# Side-chain swaps in a minibinder for Cys-tRNA(Pro)/Cys-tRNA(Cys) deacylase

The target was a bacterial Cys-tRNA(Pro)/Cys-tRNA(Cys) deacylase.

Target sequence: MAKQKETKTNAMRILESLKIPYTHMTYECDEFVDALQIADILSLPYEKVYKTLVTVGSDRGYYVFVIPIARELDLKAAARSVQQKNVEMIHVKDINKVTGYIRGGCTAIGMKKQYVTRIDSTAQQLEKIIVSGGRIGSQLELSPADLARATGAEFASVSTSPSGENASSAHRPLHG

Starting binder: SMRITVEVYPYGEDGEEASEAERRKAAYLTYRRLADLIINNAREKGRPYSEHDRSLLANFREEIEAYEAEVRN

This is the structural model for those sequences.
């Protein structure tokens, strides 16, 4: 069967240049899909799917956090992990300017600049996690250690537990 | 129903580019692992398979069976 004509994202090109093994999953859908629905459509546990959040610190620098899709960024823990007095989410309109990616397709791999990045420590208990591939409808699966190598990230506890046992909280500003 | 395309980019020891046969085996093993994740997720949550679950499992089963038949012959 002939391969579909699909251009690799900057994230995929970086993984390949580093010889990092990965799985690329893509889907087509004629319905609107938000971030939590991606895990449902893939039939994967929420704990294995991660989102990328971009913040601005008190020093006006940018700091990137990769956390499970169903959890929330713990802003105080996040600030401590990057030695800032505080961090706050950037506005959705600024995602492209800061990262080079668009909303819903934002990944820590291959942003315009090498930003300080933290991967939530929950990932260390998993053999592989799923993150955005850098385009809407594109997901990458790779080991947390390889994600850390590709992004220069360190691990830190920066997310809060969702409420309830099987939380499926929607988070209004999701970067990808 | 949603279709999911899976492409696997493995590397051999020391980062050598994988052969086509190695890539096909890696894809097969990945389909099996993803199917197991779906099954275990439903079991751990104590819920029946959704329509999406069944569609994906059928998709993955088709790929798994095709590879196994090929290597058997």
């Amino acid at each position: 069967m002939a391969k579909q004509k699909e251009t690799k994202t900057n994230a995929m090109r970086i993984l390949e240049s580093l010889k990092i093994p990965y799985t690329h999953m893509t889907y087509e859908c004629d319905e609107f899909v938000d971030a939590l629905q991606i895990a449902d459509i893939l039939s994967l546990p929420y704990e294995k799917v991660y989102k990328t959040l971009v913040t601005v610190g008190s020093d006006r620098g940018y700091y990137v956090f990769v956390i499970p899709i169903a959890r929330e960024l713990d802003l105080k823990a996040a600030a401590r992990s990057v030695q800032q007095k505080n961090v706050e989410m950037i506005h959705v309109k600024d995602i492209n300017k800061v990262t080079g990616y668009i909303r819903g397709g934002c990944t820590a791999i291959g942003m315009k600049k090498q930003y300080v990045t933290r991967i939530d420590s929950t990932a260390q208990q998993l053999e592989k996690i799923i993150v955005s591939g850098g385009r809407i409808g594109s997901q990458l699966e790779l080991s947390p250690a390889d994600l850390a190598r590709a992004t220069g990230a360190e691990f830190a506890s920066v997310s809060t537990s969702p409420s309830g046992e099987n939380a499926s909280s929607a988070h209004r500003p999701l970067h990808g | 129903s949603m279709r999911i395309t899976v492409e696997v980019y493995p590397y051999g020891e020391d980062g050598e580019e994988a052969s086509e046969a190695e890539r096909r085996k890696a894809a097969y093993l990945t389909y099996r692992r993803l199917a197991d994740l779906i099954i275990n997720n439903a079991r751990e949550k104590g819920r029946p398979y959704s329509e999406h679950d069944r569609s994906l499992l059928a998709n993955f089963r088709e790929e798994i069976e095709a590879y196994e038949a090929e290597v058997r012959n």

All structures and binding effects here were predicted by computation, and none was measured.

## Y9I

The binder's Tyr9, in the loop after its first strand, rested against target Lys8 and Tyr22 and shared a backbone hydrogen bond with the latter. Against the starting design, Y9I was predicted to tie on binding. Ile9 lost Lys8 but still touched and bonded to Tyr22, suggesting that the aromatic ring was dispensable. The starting design remained the current lead.

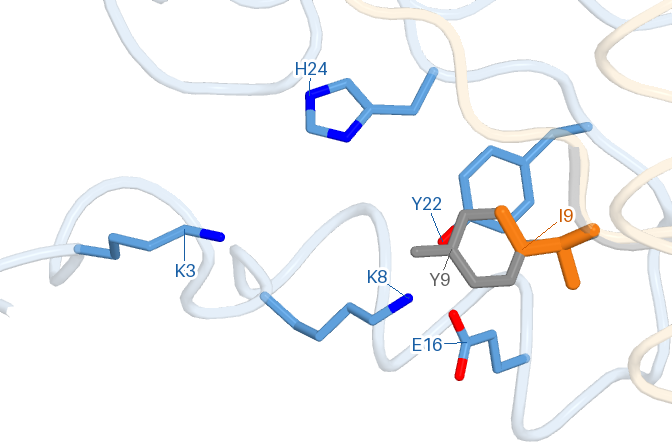
Y9I, with the old side chain in gray, the new one in orange, and target residues including Lys8, Tyr22 and His24 in blue. Dashes in these pictures mark polar contacts in a single prediction; the text counts only contacts that most of the models share.

## E51R

Glu51, in the binder's second helix, had no steady contact with the target. The E51R mutant was predicted to be a far better binder than the current lead, and replaced it.

Arg51 only grazed target Asp30, but the binder's N-terminal end gained backbone hydrogen bonds, from Ser1 to target Asp30 and from Arg3 to target Glu28. Turning a negative charge positive beside this acidic stretch probably eased repulsion and let the backbones pair further along.

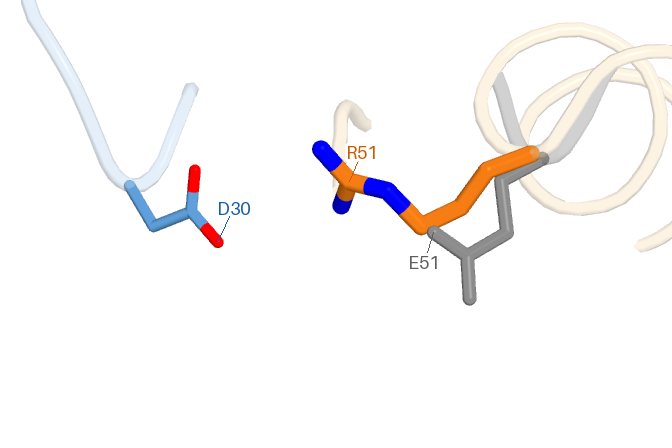
E51R beside target Asp30, with the old binder laid onto the new pose.

## D53Q

Asp53, also in the second helix, had hydrogen-bonded to target Ser43 in the starting design, but in the current lead it only brushed target Ile41. Benchmarked against that lead, the D53Q mutant ranked higher for predicted binding.

Gln53 lay against Ile41 and hydrogen-bonded to its backbone. Elsewhere, binder Leu37 and Ile38 gained contact with target Leu44 and Leu42, respectively, and binder His52 formed a hydrogen bond to target Glu31. A longer side chain without a negative charge may have suited a surface that included target Asp40. The current lead now carried E51R and D53Q.

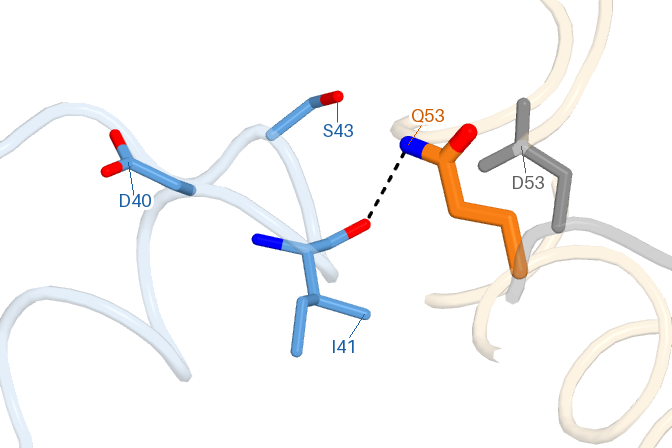
D53Q with target Asp40, Ile41 and Ser43.

## Y11D

The binder's loop residue Tyr11 lay across target Lys19, Ile20 and Pro21. For predicted binding, Y11D was inconsequential. Asp11 kept only a glancing contact with Pro21, and binder Arg33 came near the similarly charged target Lys48. The ring's packing apparently contributed little, and the swap was not kept.

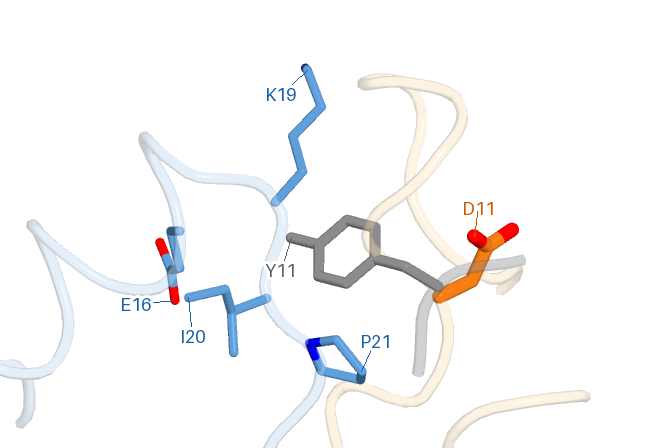
Y11D with target Glu16, Lys19, Ile20 and Pro21.

## L56F

Leu56, in the binder's second helix, made only light contact with target Ile41 and Leu42. When L56F was modeled, the complex was destabilized.

Phe56 pressed more fully against both residues, but binder Met2 lost target Tyr27, binder His52 lost its packing with target Glu31, and binder Arg51 lost the salt bridge to target Asp30 that it made in the current lead. The larger ring may have wedged the neighboring interface apart, so that a local gain cost more elsewhere. Leu56 stayed.

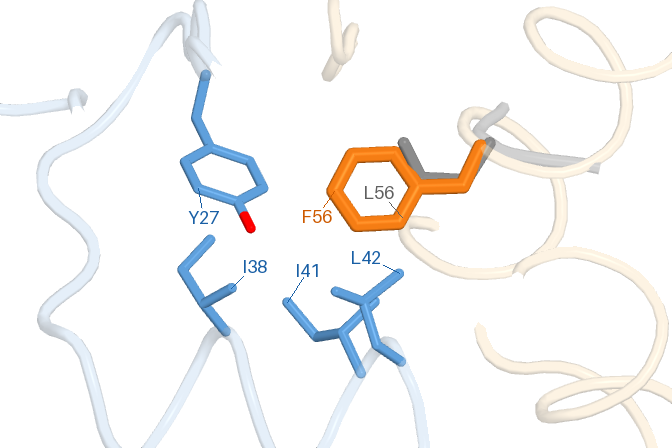
L56F with target Tyr27, Ile38, Ile41 and Leu42.

## H52L

On the same helix, His52 touched target Glu31 and Ile41 and hydrogen-bonded to the glutamate. In predicted binding, H52L was probably indistinguishable from the current lead. Leu52 gave up Glu31 and sat against target Cys29 and Ile41, while binder Arg33 approached the positive target Lys48. Nonpolar packing may have offset the lost hydrogen bond. His52 was retained.

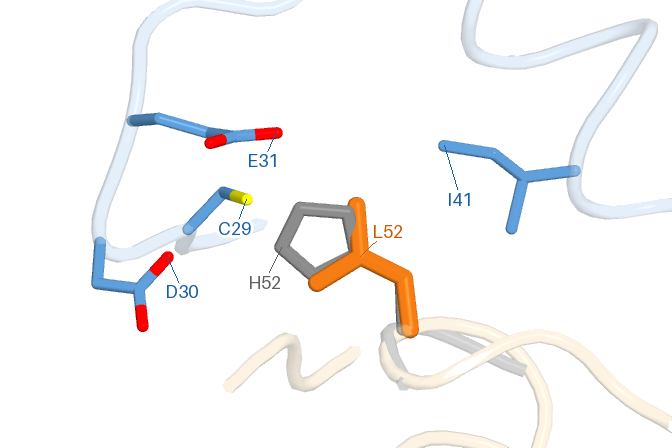
H52L with target Cys29, Asp30, Glu31 and Ile41.

## T5L

Thr5, in the binder's first strand, paired with target Thr26 through the backbone. Against the current lead, T5L was a likely tie in computed binding. Leu5 preserved the pairing and added a contact with target Lys5, which was perhaps too exposed to matter. The swap was not carried forward.

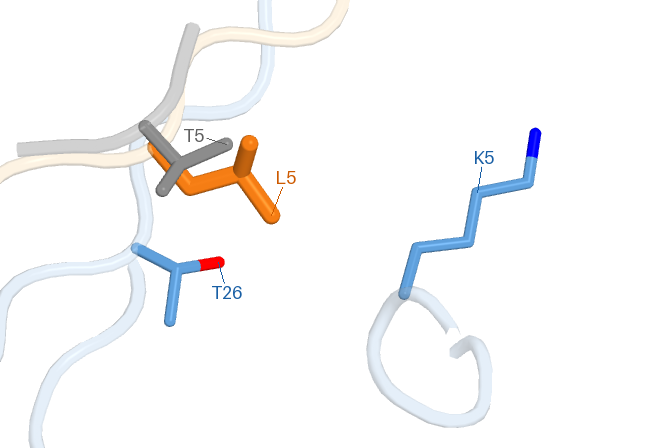
T5L with target Lys5 and Thr26.

## Q53R

The binder's Gln53 leaned on target Ile41 and hydrogen-bonded to its backbone. The Q53R mutant was predicted to be about as good a binder as the current lead.

Arg53 touched target Leu42 instead, and other contacts shifted. Binder Val6 and Tyr9 picked up target Met25 and His24, respectively, while binder Ser1 lost its bonds to target Asp30 and binder Val8 left target Thr23. Binder Arg33 also neared the like charge of target Lys128. These changes may have canceled out. Gln53 stayed, although the tie suggested that length or the absence of negative charge mattered more than its particular hydrogen bond.

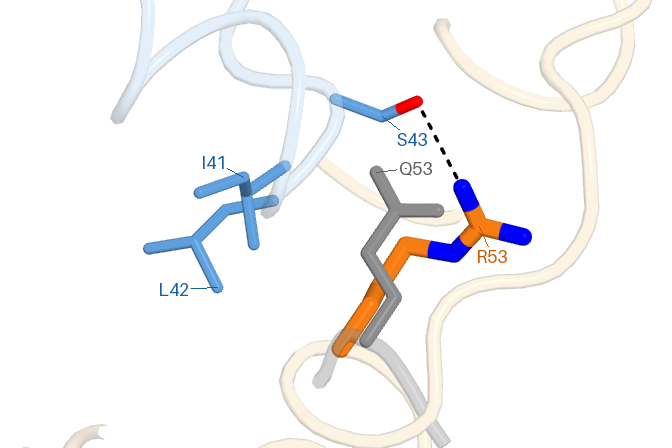
Q53R with target Ile41, Leu42 and Ser43, the old binder laid onto the new pose.

## E20A

Glu20, in the binder's first helix, made no lasting contact with the target. Benchmarked against the current lead, the E20A mutant ranked about equally for predicted binding. Ala20 made no steady contact either, so the position was probably too remote for its charge to count. The lead was unchanged.

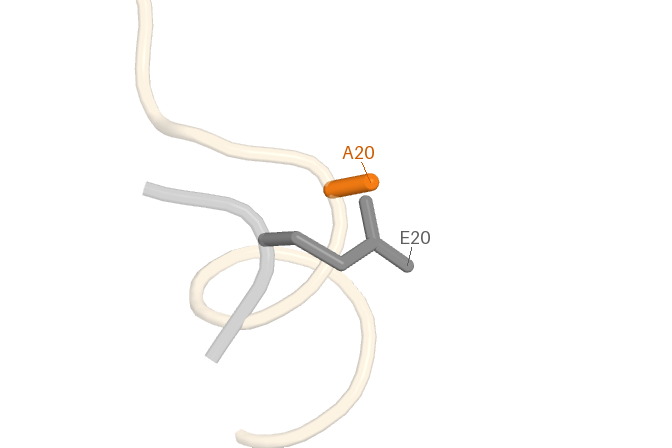
E20A, with no target residue close enough to be drawn.

## L37K

Further along the first helix, Leu37 rested on target Leu44. L37K made no appreciable difference to predicted binding. Lys37 still met Leu44, although binder Phe60 lost contact with target Leu42. The hydrocarbon stem of lysine probably stood in for leucine. The swap was set aside.

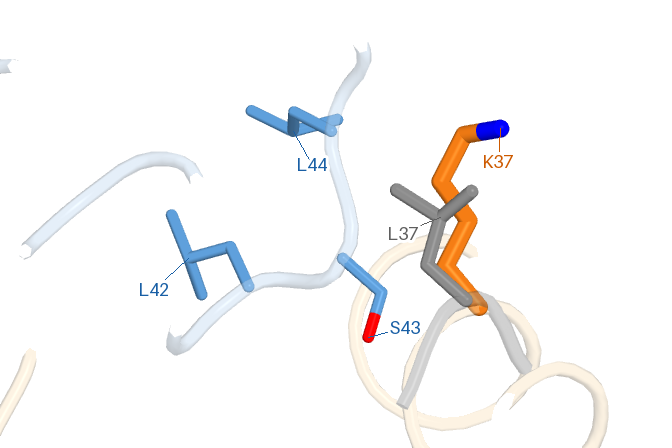
L37K with target Leu42, Ser43 and Leu44.

## L37N

The same Leu37, in contact with target Leu44, was next swapped for a small polar residue. When L37N was modeled, the stability of the complex was essentially unaffected. Asn37 merely skimmed target Leu42, Ser43 and Leu44, and binder Phe60 again lost Leu42. Close packing at this position therefore seemed to add little. Leu37 remained.

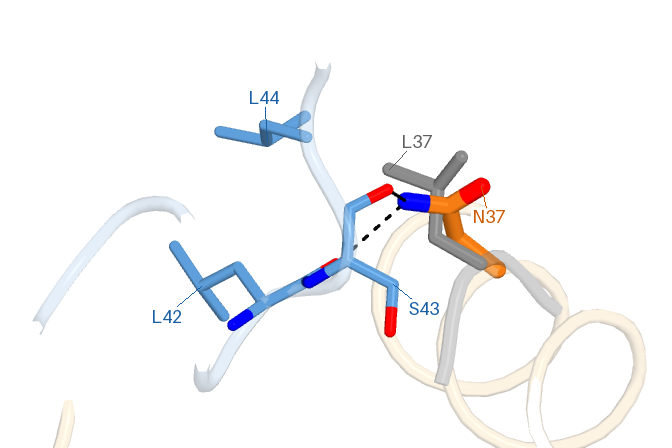
L37N with target Leu42, Ser43 and Leu44.

## E7D

Glu7, in the binder's first strand, shared a backbone hydrogen bond with target His24. E7D came out as probably indistinguishable from the current lead in modeled binding. Asp7 kept both the bond and the charge, and a main-chain interaction presumably had little need of the longer side chain. Glu7 was kept.

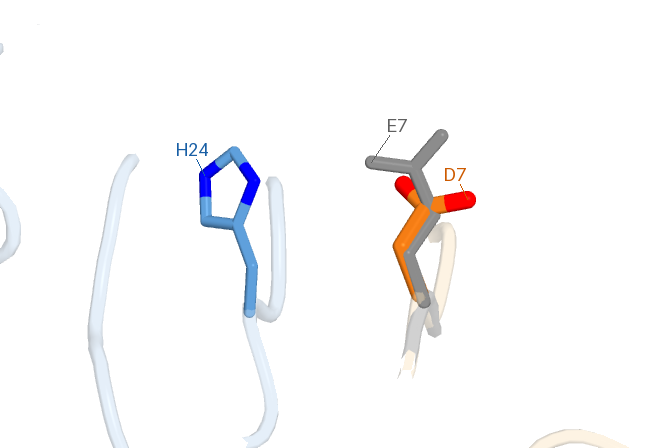
E7D beside target His24.

## M2I

Met2, at the beginning of that strand, nestled among target Tyr27, Cys29 and Ile41. Against the current lead, M2I was expected to tie on binding. Ile2 retained only Cys29, while binder Leu56 settled more closely onto target Ile41 and Leu42. That neighboring hydrophobic contact may have compensated for the shorter reach of isoleucine. The lead kept Met2.

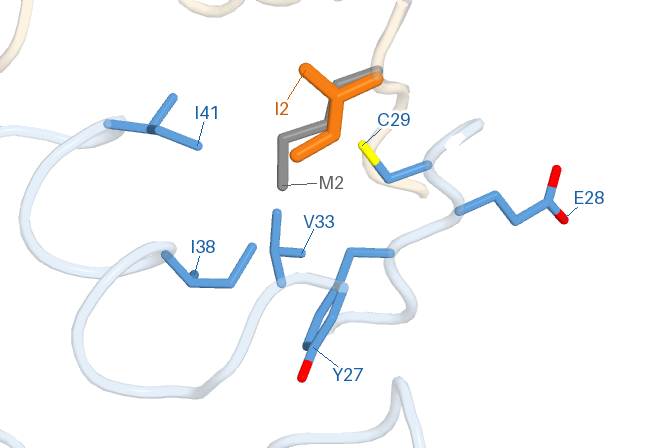
M2I among target residues including Tyr27, Cys29 and Ile41.

## N41Q

Asn41, in the binder's first helix, touched target Ser43 and hydrogen-bonded to it. The N41Q mutant was computed to bind about as well as the current lead. Gln41 made the same contacts, suggesting that an amide could reach the serine at either length. The swap was not adopted.

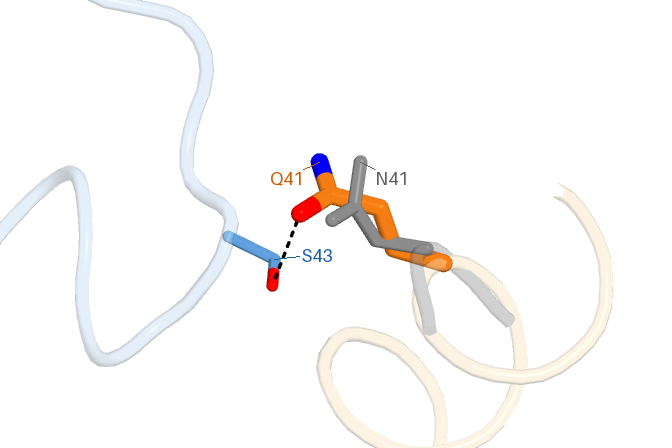
N41Q beside target Ser43.

## M2H

This swap put a polar ring in place of binder Met2, which contacted target Tyr27, Cys29 and Ile41. Benchmarked against the current lead, the M2H mutant ranked lower for predicted binding.

His2 touched Tyr27 and Cys29 and added a hydrogen bond to the tyrosine, but lost Ile41. Although binder Leu34 gained target Met25, binder Arg51 lost its salt bridges to target Asp30 and Glu31, and binder His52 lost its hydrogen bond to Glu31. Histidine probably fitted this largely nonpolar site less well than methionine or isoleucine, unsettling the adjacent polar contacts. Met2 stayed.

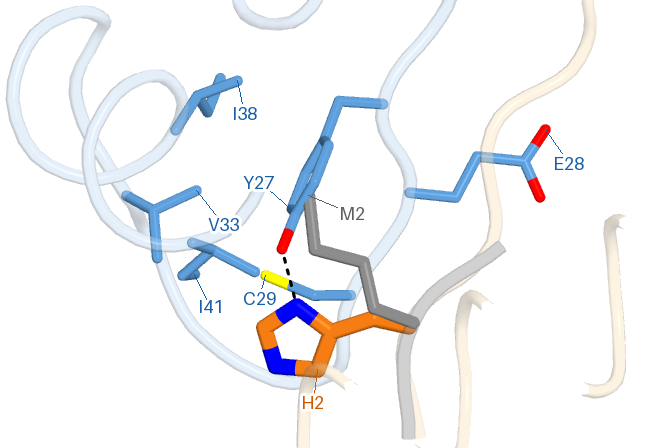
M2H among target residues including Tyr27, Cys29 and Ile41.

## V8T

Val8, at the end of the binder's first strand, lay against target Thr23. For computed binding, V8T was inconsequential. Thr8 held the same contact, probably because threonine closely matches the branched shape of valine. The current lead was retained.

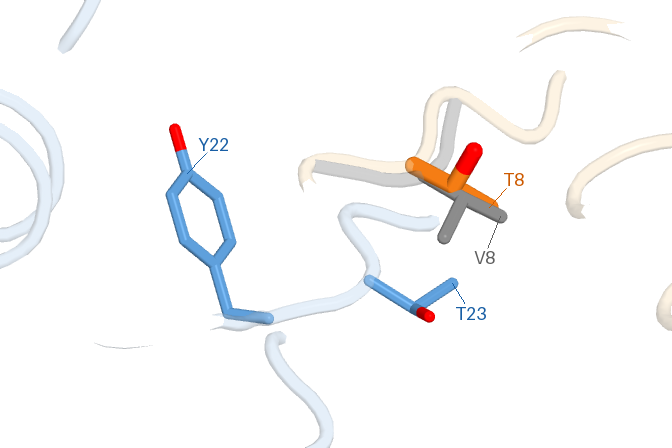
V8T with target Tyr22 and Thr23.

## Y11I

The binder's Tyr11, spanning target Lys19, Ile20 and Pro21, was swapped for a smaller nonpolar residue. When Y11I was modeled, the complex was about as stable as before. Ile11 contacted only Pro21. Together with Y11D, this suggested that the position demanded neither a ring nor a hydrophobic side chain. Tyr11 remained.

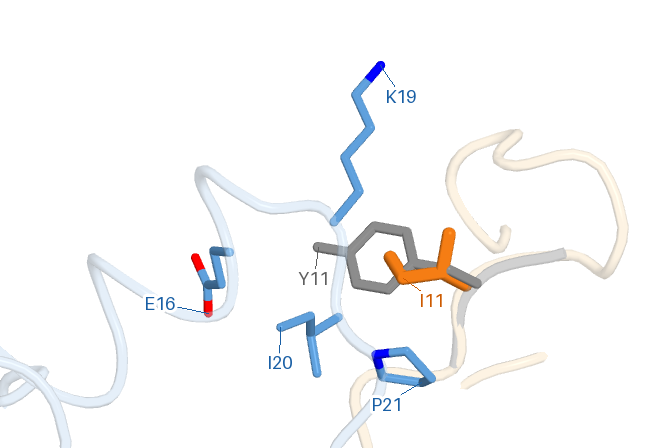
Y11I with target Glu16, Lys19, Ile20 and Pro21.

## Y9G

In the current lead, the loop residue Tyr9 touched target Tyr22 and paired with its backbone. Y9G was flagged by the predictions as probably tighter than that lead, and was carried forward.

Gly9 kept only the backbone bond, and the contacts around it rearranged. Binder Pro10 met target Glu16, and binder Glu13 formed a salt bridge with target Lys128, though it also neared the negative target Asp146. Binder Val8 lost target Thr23, and binder Tyr11 lost target Ile20 and Pro21. Since isoleucine had only tied here, albeit in the starting design, the gain may have come from the backbone freedom of glycine, which could let the loop settle differently.

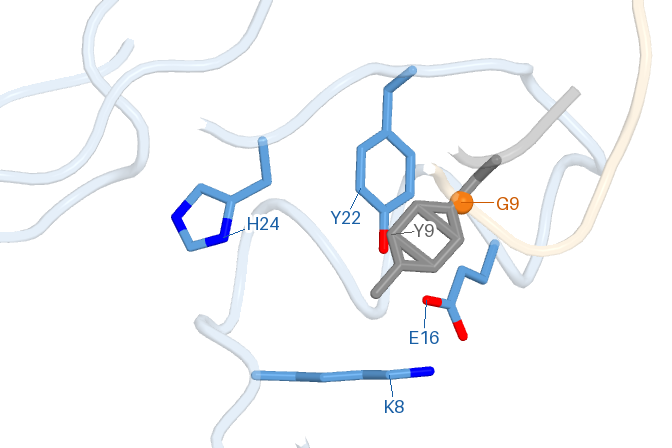
Y9G with target Lys8, Glu16, Tyr22 and His24.

## Y9G, E51R and D53Q together

The best design overall carried these three swaps. It ranked far above the start for predicted binding, and its interface was modeled with confidence.

Final binder: SMRITVEVGPYGEDGEEASEAERRKAAYLTYRRLADLIINNAREKGRPYSRHQRSLLANFREEIEAYEAEVRN

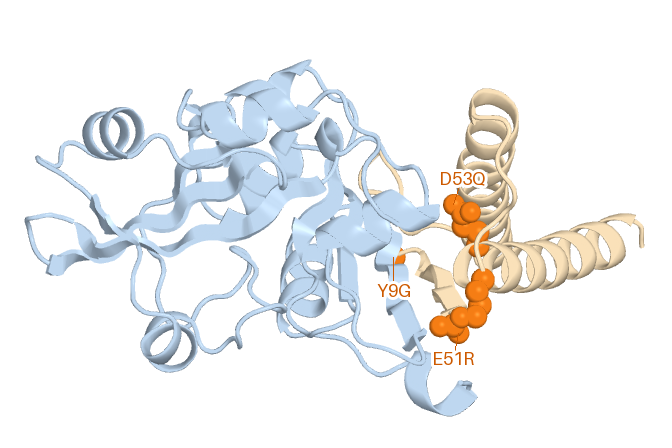
The whole final complex, with the target in pale blue, the binder in pale orange, and Y9G, E51R and D53Q as orange spheres.

The predictions favored a binder that paired its backbone with the target's, with binder positions 1, 3, 5, 7 and 9 facing target Asp30, Glu28, Thr26, His24 and Tyr22. The swaps tried at 5 and 7 were tolerated, and glycine did best at 9. Beside this pairing, nonpolar binder residues covered a hydrophobic patch: Met2 met target Tyr27, Cys29 and Ile41, while binder Ile4, Leu34, Ile38 and Phe60 gathered around target Leu42. Of these, only position 2 was varied, and it accepted methionine or isoleucine.

Near the acidic target Asp30 and Glu31, the models favored a positive side chain at binder position 51, the swap with the largest gain. Position 53 did better with a long, nonacidic residue, either glutamine or arginine. Binder Glu13 and Arg33 added salt bridges to target Lys128 and Glu141, though neither was tested by a swap. Binder positions 8, 11, 20, 37, 41 and 52 tolerated the alternatives tried.

The predictions argued against acidic residues at binder positions 51 and 53, histidine at 2 and a bulky phenylalanine at 56. Both of those rings gained a local interaction while the binder lost contacts with the target's acidic loop.